The target is a DUF2158 domain-containing protein from Acetobacteraceae.

Target sequence: MAKHKFAVGDRVALLHNSSNINVRPGVYTIVRAMPVTSQGCQYRAKNTMDNHERVFDEVQLREA

Starting antibody Fv, with heavy (HC) and light (LC) chains each numbered sequentially: VH: EVQLLESGPGLVKPSQTLSLTCTVSGGSKSILSYLWSWIRQHPGKGLEWIGYILGRGNTAYNPSLKSRVAMSVDTSKNQFSLTLSSVTAADTAVYYCARSDPEYLAFDIWGQGTLVTVSS VL: DIQMTQSPSSLSASVGDRVTIACRASQSISIFLNWYQQKPGKAPKLLIYAASSLQSGVPSRFSGSGSGTDFTLTISSVRPEDFATYFCQQNATALWTFGQGTKVDIK

Folding the sequences together gives this model.
């Protein structure tokens, strides 16, 4: 059973690897762990500079 | 005080591969804590971001250069490197390495720059 | 690609003048706009990040404003050492782009 690696309040860094050039890299703060699906663990995270929130897959993130 | 220094050949022939190394010195934080970029400035023109590499090896490249660019990092030497293949005269530029904090991403520290001329 | 357009391309100012430089993004970049100063033969130097935040060690006569697509760098009272070219740069996505530059000549 997949379990969430990150918790609300954690600072995470977006990993890029031949990646989606449209997404701002760098540090985000976890706002919410999303319900686990067949696609794995996802998170809502925000950039604290403008408070914009995005949903990321866990595999896209590492501890900051 | 963190300092960045570019090194590599100043003259490269067309169709060859341009190779540059940036050496990071000073400072208390490891190379793992930052994003490390290459940026170039064409003669009489503006600045073009080439790509970044993380200390862990993850990369992002400018799509216009992606097919020709590779970057690597050697954390034991505090160095990161750029290769650009199949160069032409259009690749003549001053090449800078630069550091970004992962939170703000602005280029807060730059190397001096090194001129690379592509000429037959 | 997000294109960054600066205006004017060049200007002349006397010591003590207020100088403004505009930067426009081809689409919204929120507040993720930085300003750099470059003197001849030197690397760029960061002045402003996140549209309006002054980098440590930069004189307070420099300020930035704007959000979305329209941004301004202001030098409240130009000094002789402010002769340079100024670049805006967006880092709102993973593809980072610069404006073409504005050359400021001091009389």
């Amino acid at each position: 059973m997949a379990k969430h690696k990150f918790a609300v309040g954690d600072r995470v860094a977006l990993l890029h690897n031949s990646s989606n050039i449209n997404v701002r890299p760098g540090v985000y703060t976890i706002v919410r762990a999303m319900p686990v699906t067949s696609q794995g663990c996802q998170y809502r995270a925000k950039n604290t500079m403008d408070n914009h929130e995005r949903v990321f897959d866990e595999v896209q993130l590492r501890e900051a | 005080e963190v300092q960045l220094l570019e090194s590599g050949p100043g003259l490269v022939k067309p169709s060859q591969t341009l190779s540059l190394t940036c050496t990071v010195s000073g400072g208390s934080k490891s190379i793992l804590s930052y994003l490390w970029s290459w940026i170039r400035q064409h003669p009489g023109k503006g600045l073009e971001w080439i790509g970044y590499i993380l200390g862990r090896g993850n990369t992002a490249y400018n799509p216009s250069l992606k097919s020709r660019v590779a970057m690597s990092v050697d954390t034991s030497k505090n160095q990161f490197s750029l290769t650009l293949s199949s160069v032409t005269a259009a690749d003549t530029a001053v090449y800078y390495c630069a550091r970004s904090d992962p939170e703000y991403l602005a280029f807060d520290i730059w190397g001096q720059g090194t001129l690379v001329t592509v000429s037959s | 690609d997000i294109q960054m357009t600066q205006s004017p391309s060049s200007l002349s100012a006397s010591v003590g003048d207020r100088v403004t430089i505009a930067c426009r993004a081809s689409q919204s970049i929120s507040i993720f706009l930085n300003w750099y100063q470059q003197k001849p033969g030197k690397a760029p130097k960061l002045l402003i990040y996140a549209a309006s935040s002054l980098q440590s060690g930069v004189p307070s006569r420099f300020s930035g404003s704007g959000s979305g697509t329209d941004f301004t760098l202001t030098i409240s009272s130009v000094r002789p050492e402010d002769f340079a070219t100024y670049f805006c740069q967006q880092n709102a996505t993973a593809l980072w782009t610069f404006g073409q530059g504005t050359k400021v000549d001091i009389k």

All structures and binding outcomes here are computed predictions, not experimental measurements.

## Mutant 1

Q: What happens when LC Ile31Leu and LC Ala92Val are made together?

A: The pair is predicted to be severely damaging. In the starting design, LC Ile31 rests on target Met49, and LC Ala92 only grazes target Arg24. The mutant has no reliable modelled structure, so neither mutation can be singled out. The starting design remains the incumbent, the best so far.

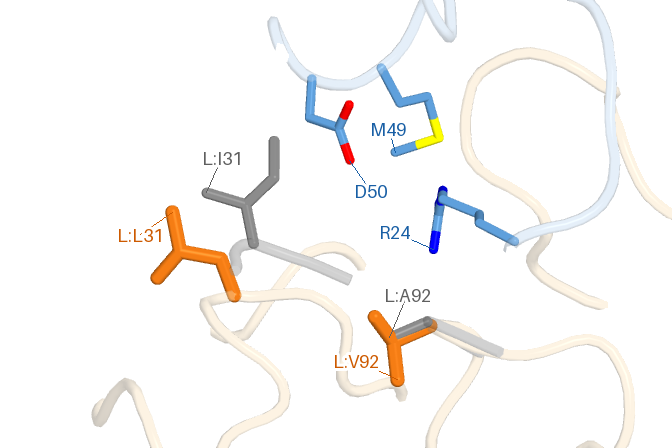
LC Ile31Leu and Ala92Val near target Arg24, Met49 and Asp50, with old side chains gray, new ones orange and target residues blue. Here and below, any dashes link polar atoms that lie close in one sampled model; a bond that most other predictions lack is treated as absent in the text.

## Mutant 2

Q: How does adding a hydroxyl through LC Phe32Tyr affect binding?

A: It is predicted to be damaging, so LC Phe32 stays. That ring nestles against target Arg24, Asn47, Met49 and Asp50. A hydroxyl may be hard to accommodate there, though the mutant's placement is too uncertain to tell.

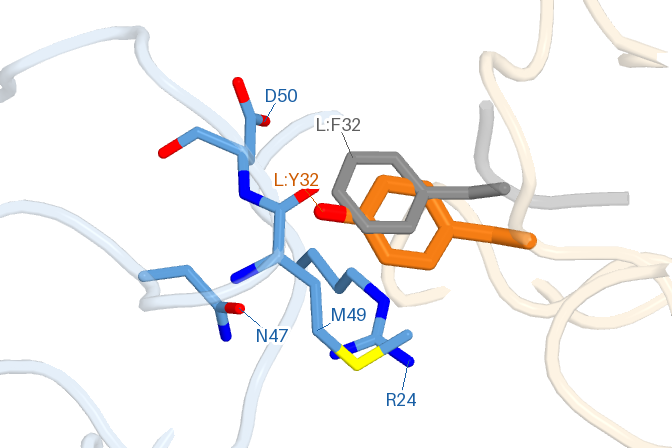
LC Phe32Tyr among target Arg24, Asn47, Met49 and Asp50.

## Mutant 3

Q: What comes of pairing LC Ala50Ser with LC Ala94Gly?

A: The predicted effect is damaging, and neither is kept. LC Ala50 just brushes target Met49, whereas LC Ala94 touches target His16 and Ile21 and forms backbone hydrogen bonds with Ile21 and Val23. Glycine could loosen this arrangement, but the new contacts are uncertain and the two effects cannot be separated.

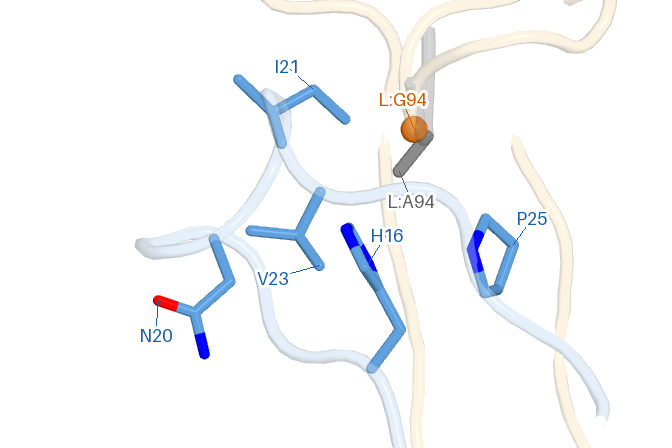
LC Ala94Gly beside target His16, Ile21 and Val23.

## Mutant 4

Q: Does lengthening an amide with LC Asn91Gln matter?

A: Yes, it is predicted to be advantageous, and this mutant becomes the incumbent. LC Asn91 hydrogen-bonds to target Arg24 through both backbone and side chain. Glutamine keeps only the backbone bond, but LC Ala92 gains one to Arg24, and HC Glu103 meets target Val27. Some packing on target Ile21 and Pro25 is lost. The benefit may come from the loops settling differently.

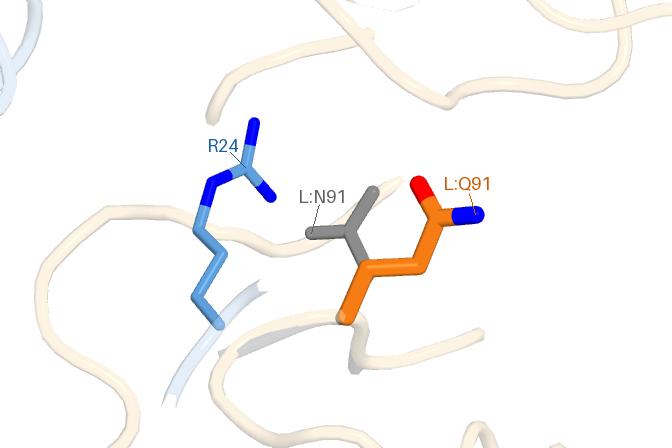
LC Asn91Gln next to target Arg24.

## Mutant 5

Q: What does the larger side chain of LC Ile31Trp do?

A: It is predicted to be highly damaging, and isoleucine stays. In the incumbent, LC Ile31 lies against target Met49 and Asp50. No dependable structure emerges for the mutant, but this surface may suit isoleucine's compact, branched shape.

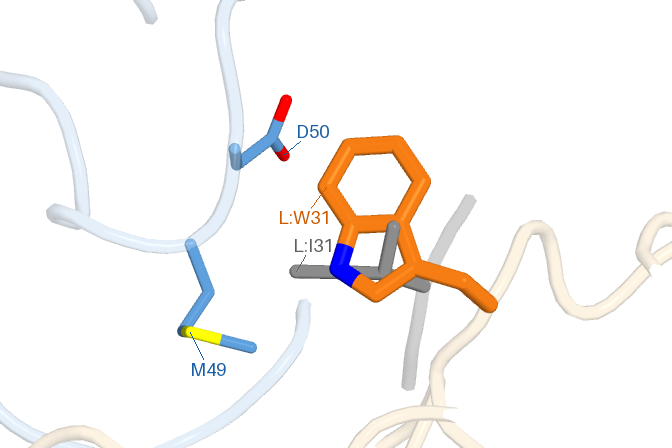
LC Ile31Trp beside target Met49 and Asp50.

## Mutant 6

Q: How does the design respond to a positive charge from LC Ser30Arg?

A: The mutation is predicted to be advantageous and is carried forward. Serine's hydrogen bond to target Asp50 gives way to a salt bridge, and the long arginine also reaches target His52. LC Tyr49 takes over from LC Ile31 in touching target Met49. Pairing opposite charges probably explains the gain.

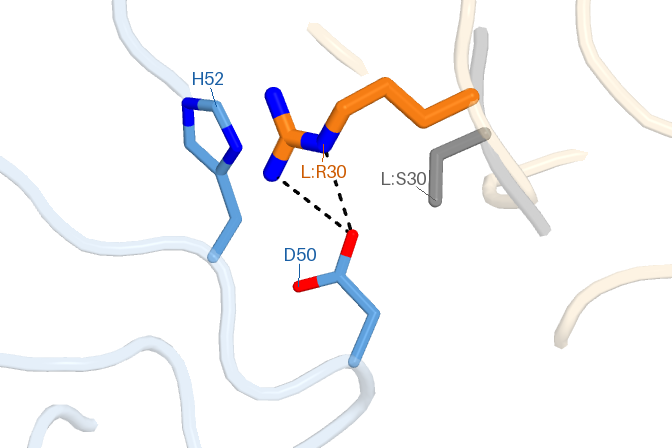
LC Ser30Arg with target Asp50 and His52.

## Mutant 7

Q: What follows from combining HC Arg56Ser, LC Arg30Ser and LC Gln91Ile?

A: Together they are predicted to be severely damaging, leaving the incumbent in place. HC Arg56Ser removes a positive charge near target Arg62, which might ease repulsion. However, LC Arg30Ser gives up the salt bridge to target Asp50, and LC Gln91Ile puts a nonpolar side chain near target Arg24. With no trustworthy model of the complex, each mutation's share is unknown.

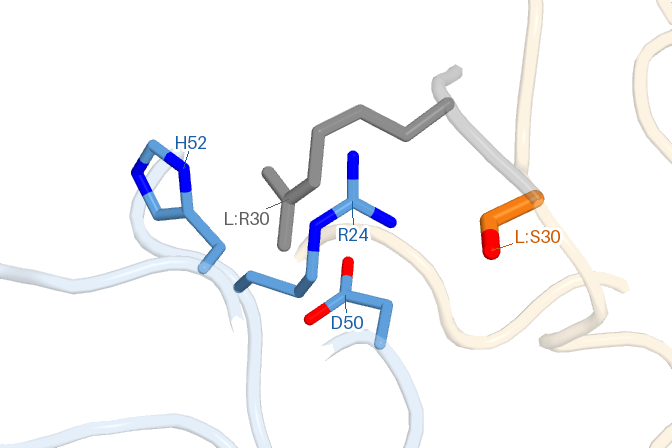
LC Arg30Ser with target Arg24, Asp50 and His52.

## Mutant 8

Q: How do two small hydroxyl residues, LC Gln91Thr and LC Ala94Ser, fare?

A: They are predicted to be strongly damaging, and the incumbent stands. LC Thr91 retains the backbone bond to target Arg24. LC Ser94 preserves alanine's contacts with target Ile21 and adds a hydrogen bond to its backbone. These contacts do not explain the loss.

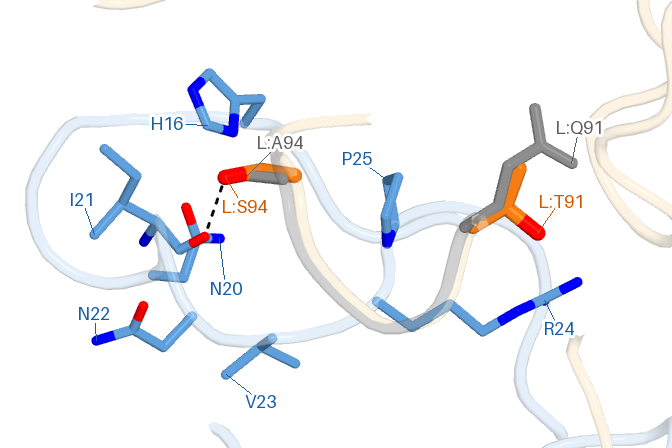
LC Gln91Thr and Ala94Ser near target His16, Ile21 and Arg24.

## Mutant 9

Q: What does LC Gln91Thr do alone?

A: The prediction is strongly damaging, so glutamine stays. Threonine branches close to the backbone and might, in this background, disturb the loop that bonds to target Arg24. The modelled complex is too uncertain to confirm this.

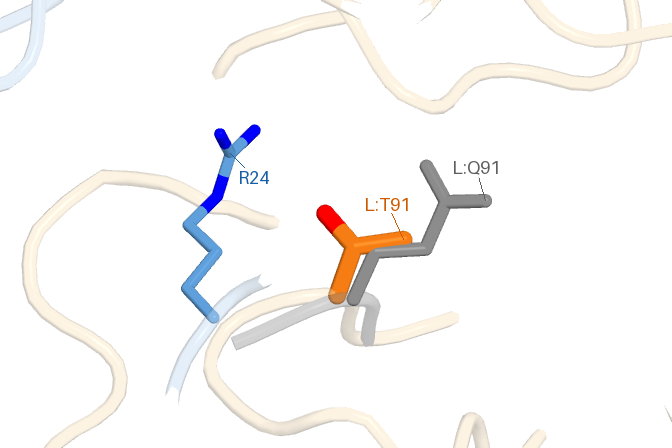
LC Gln91Thr beside target Arg24.

## Mutant 10

Q: What if HC Gly57Asp accompanies LC Gln91Thr and LC Ala94Ser?

A: This combination is predicted to be advantageous, and all three enter the incumbent. LC Thr91 adds a side-chain hydrogen bond to target Arg24. LC Ser94 bonds to target His16 and Ile21 and sits against His16 and Pro25. HC Tyr52, Leu54 and Asn58 gain contacts with target Pro25, Arg62 and Leu15, respectively.

Only HC Gly57Asp separates this design from mutant 8, yet neither glycine nor aspartate makes a lasting target contact. Its effect is presumably indirect, perhaps through the shape or charge of CDR-H2.

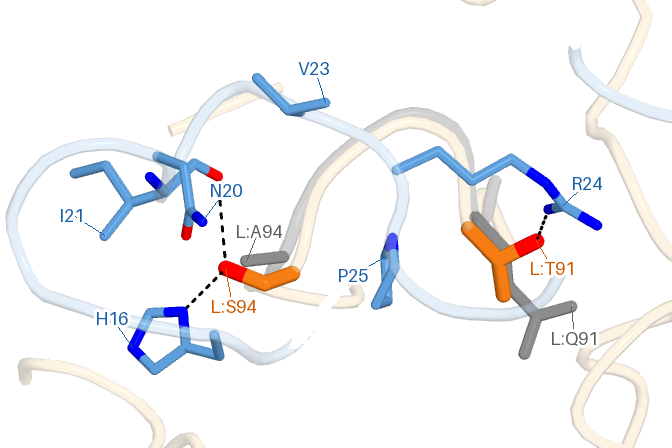
LC Gln91Thr and Ala94Ser with target His16, Ile21, Arg24 and Pro25.

## Mutant 11

Q: What is the effect of the polar swap LC Thr93Asn?

A: It is predicted to be tolerated, with essentially no change, and the incumbent keeps threonine. Both residues lean on target Asn22, which seems to accept either. A new contact between LC Trp96 and target Pro25 brings no evident benefit.

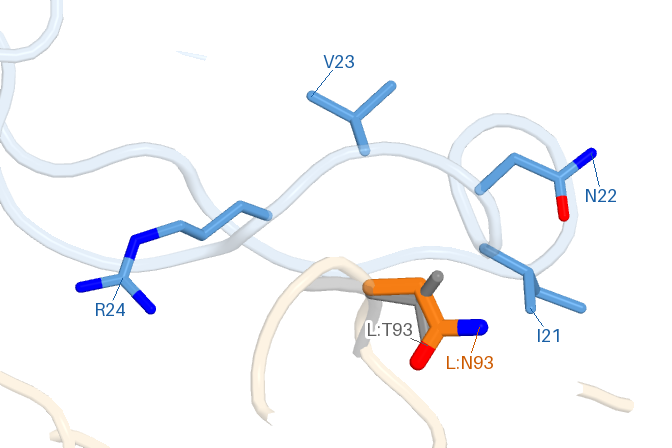
LC Thr93Asn near target Ile21, Asn22, Val23 and Arg24.

## Mutant 12

Q: What happens when HC Leu35Phe and HC Leu54Phe introduce two aromatic rings?

A: The pair is predicted to be advantageous, and both are kept. HC Leu35 has no stable target contact, whereas phenylalanine reaches target Pro25 and Gly26. HC Leu54 touches only target Arg62, while its replacement also covers Ala13 and Leu15. The broader rings plausibly bury more nonpolar surface, although neither can be credited alone.

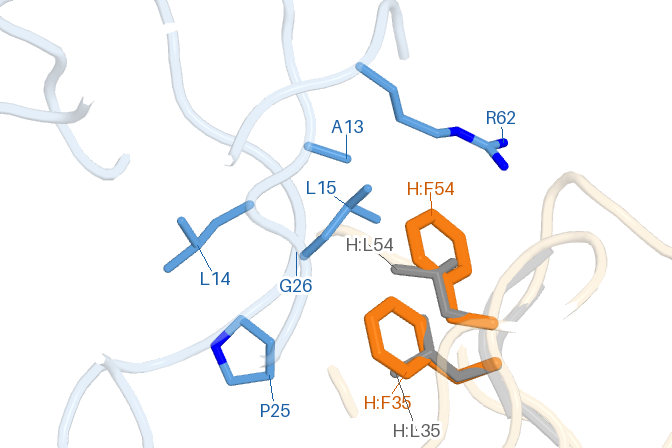
HC Leu35Phe and Leu54Phe with target Ala13, Leu15, Pro25, Gly26 and Arg62.

## Mutant 13

Q: How do HC Phe35Ile and HC Tyr52Met compare with the rings they replace?

A: They are predicted to be severely damaging and are not adopted. Both incumbent rings press on target Pro25. The replacements lose that contact, with methionine meeting target His16 and isoleucine scarcely reaching it. CDR-H3 also loses backbone bonds to target Val27 and Arg24, suggesting a wider shift in the interface.

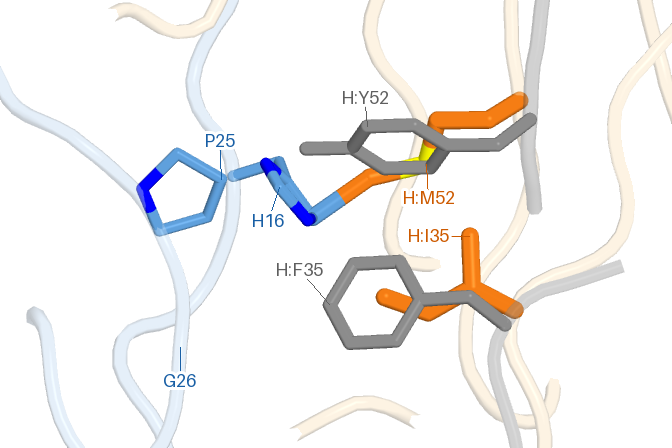
HC Phe35Ile and Tyr52Met near target His16, Pro25 and Gly26.

## Mutant 14

Q: What results from HC Phe35Leu, HC Glu103Asp and HC Leu105Phe together?

A: A highly damaging effect is predicted, and the incumbent is unchanged. HC Phe35 covers target Pro25 and Gly26, HC Glu103 forms a salt bridge with target Arg11 and a hydrogen bond with Thr48, and HC Leu105 fits against target Arg24 and Pro25. The smaller residues may fall short and the larger one may crowd, but no reliable structure distinguishes these possibilities.

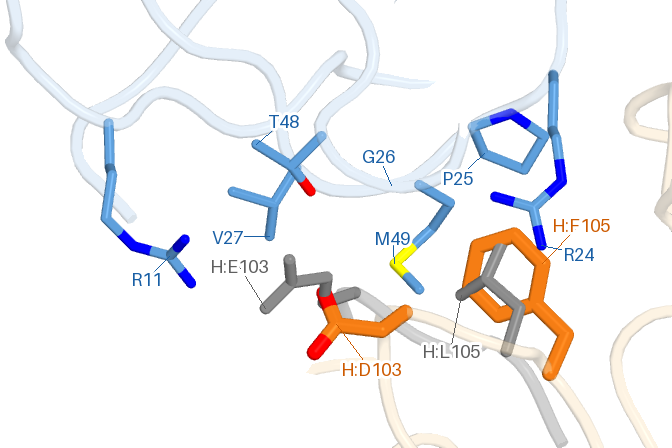
HC Glu103Asp and Leu105Phe with target Arg11, Arg24, Pro25 and Thr48.

## Mutant 15

Q: What does exchanging an amide for a ring in HC Asn58Phe do?

A: It is predicted to be strongly damaging, so asparagine stays. HC Asn58 touches target Leu15 and His16 and hydrogen-bonds to the His16 backbone. Phenylalanine contacts target Leu15 and Arg62 but cannot make that bond, and HC Phe54 loses Leu15. The missing bond and competition between the rings may both contribute.

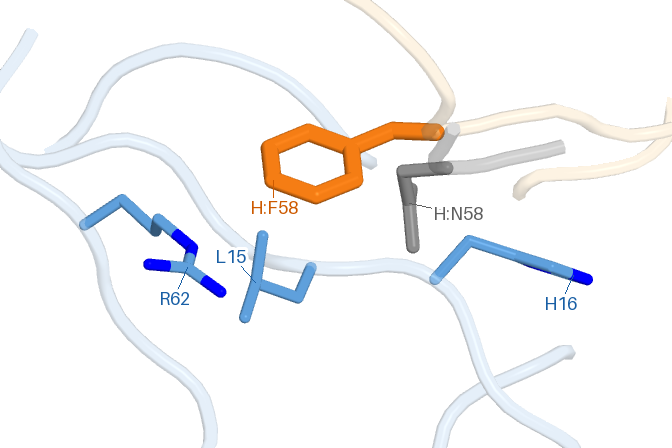
HC Asn58Phe among target Leu15, His16 and Arg62.

## What the predictions favor

The best design is mutant 12, predicted to bind far better than the start. It carries HC Leu35Phe, Leu54Phe and Gly57Asp with LC Ser30Arg, Asn91Thr and Ala94Ser.

Final sequence: VH: EVQLLESGPGLVKPSQTLSLTCTVSGGSKSILSYFWSWIRQHPGKGLEWIGYIFGRDNTAYNPSLKSRVAMSVDTSKNQFSLTLSSVTAADTAVYYCARSDPEYLAFDIWGQGTLVTVSS VL: DIQMTQSPSSLSASVGDRVTIACRASQSIRIFLNWYQQKPGKAPKLLIYAASSLQSGVPSRFSGSGSGTDFTLTISSVRPEDFATYFCQQTATSLWTFGQGTKVDIK

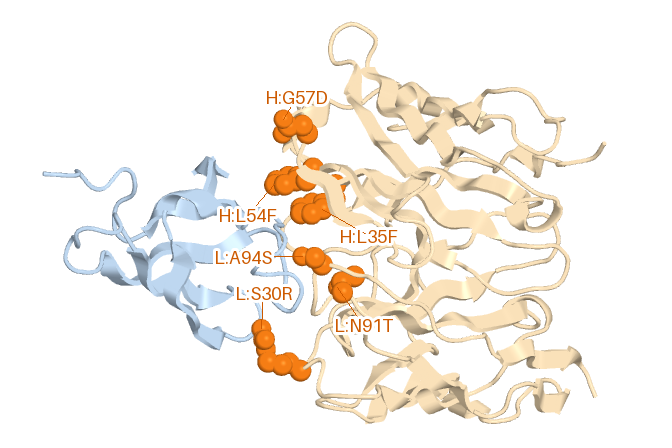
The final complex, with the target pale blue, the binder pale orange and side chains that differ from the start as orange spheres.

The predictions favor a binder that surrounds the target's Arg24 and Pro25 loop with hydrogen bonds from CDR-H3 and CDR-L3, and with rings at HC 35, HC 52 and LC 32. HC Phe54 extends the packing to target Ala13 and Leu15, while LC Ile31 meets target Met49. Long charged side chains pair LC Arg30 with target Asp50 and HC Glu103 with target Arg11, and a small polar residue at HC 58 suits target His16. LC Thr91 and Ser94 are favored only alongside HC Asp57.

The models argue against bulky rings at LC 31 or HC 58, a hydroxyl on the LC 32 ring, and removing both HC rings from target Pro25.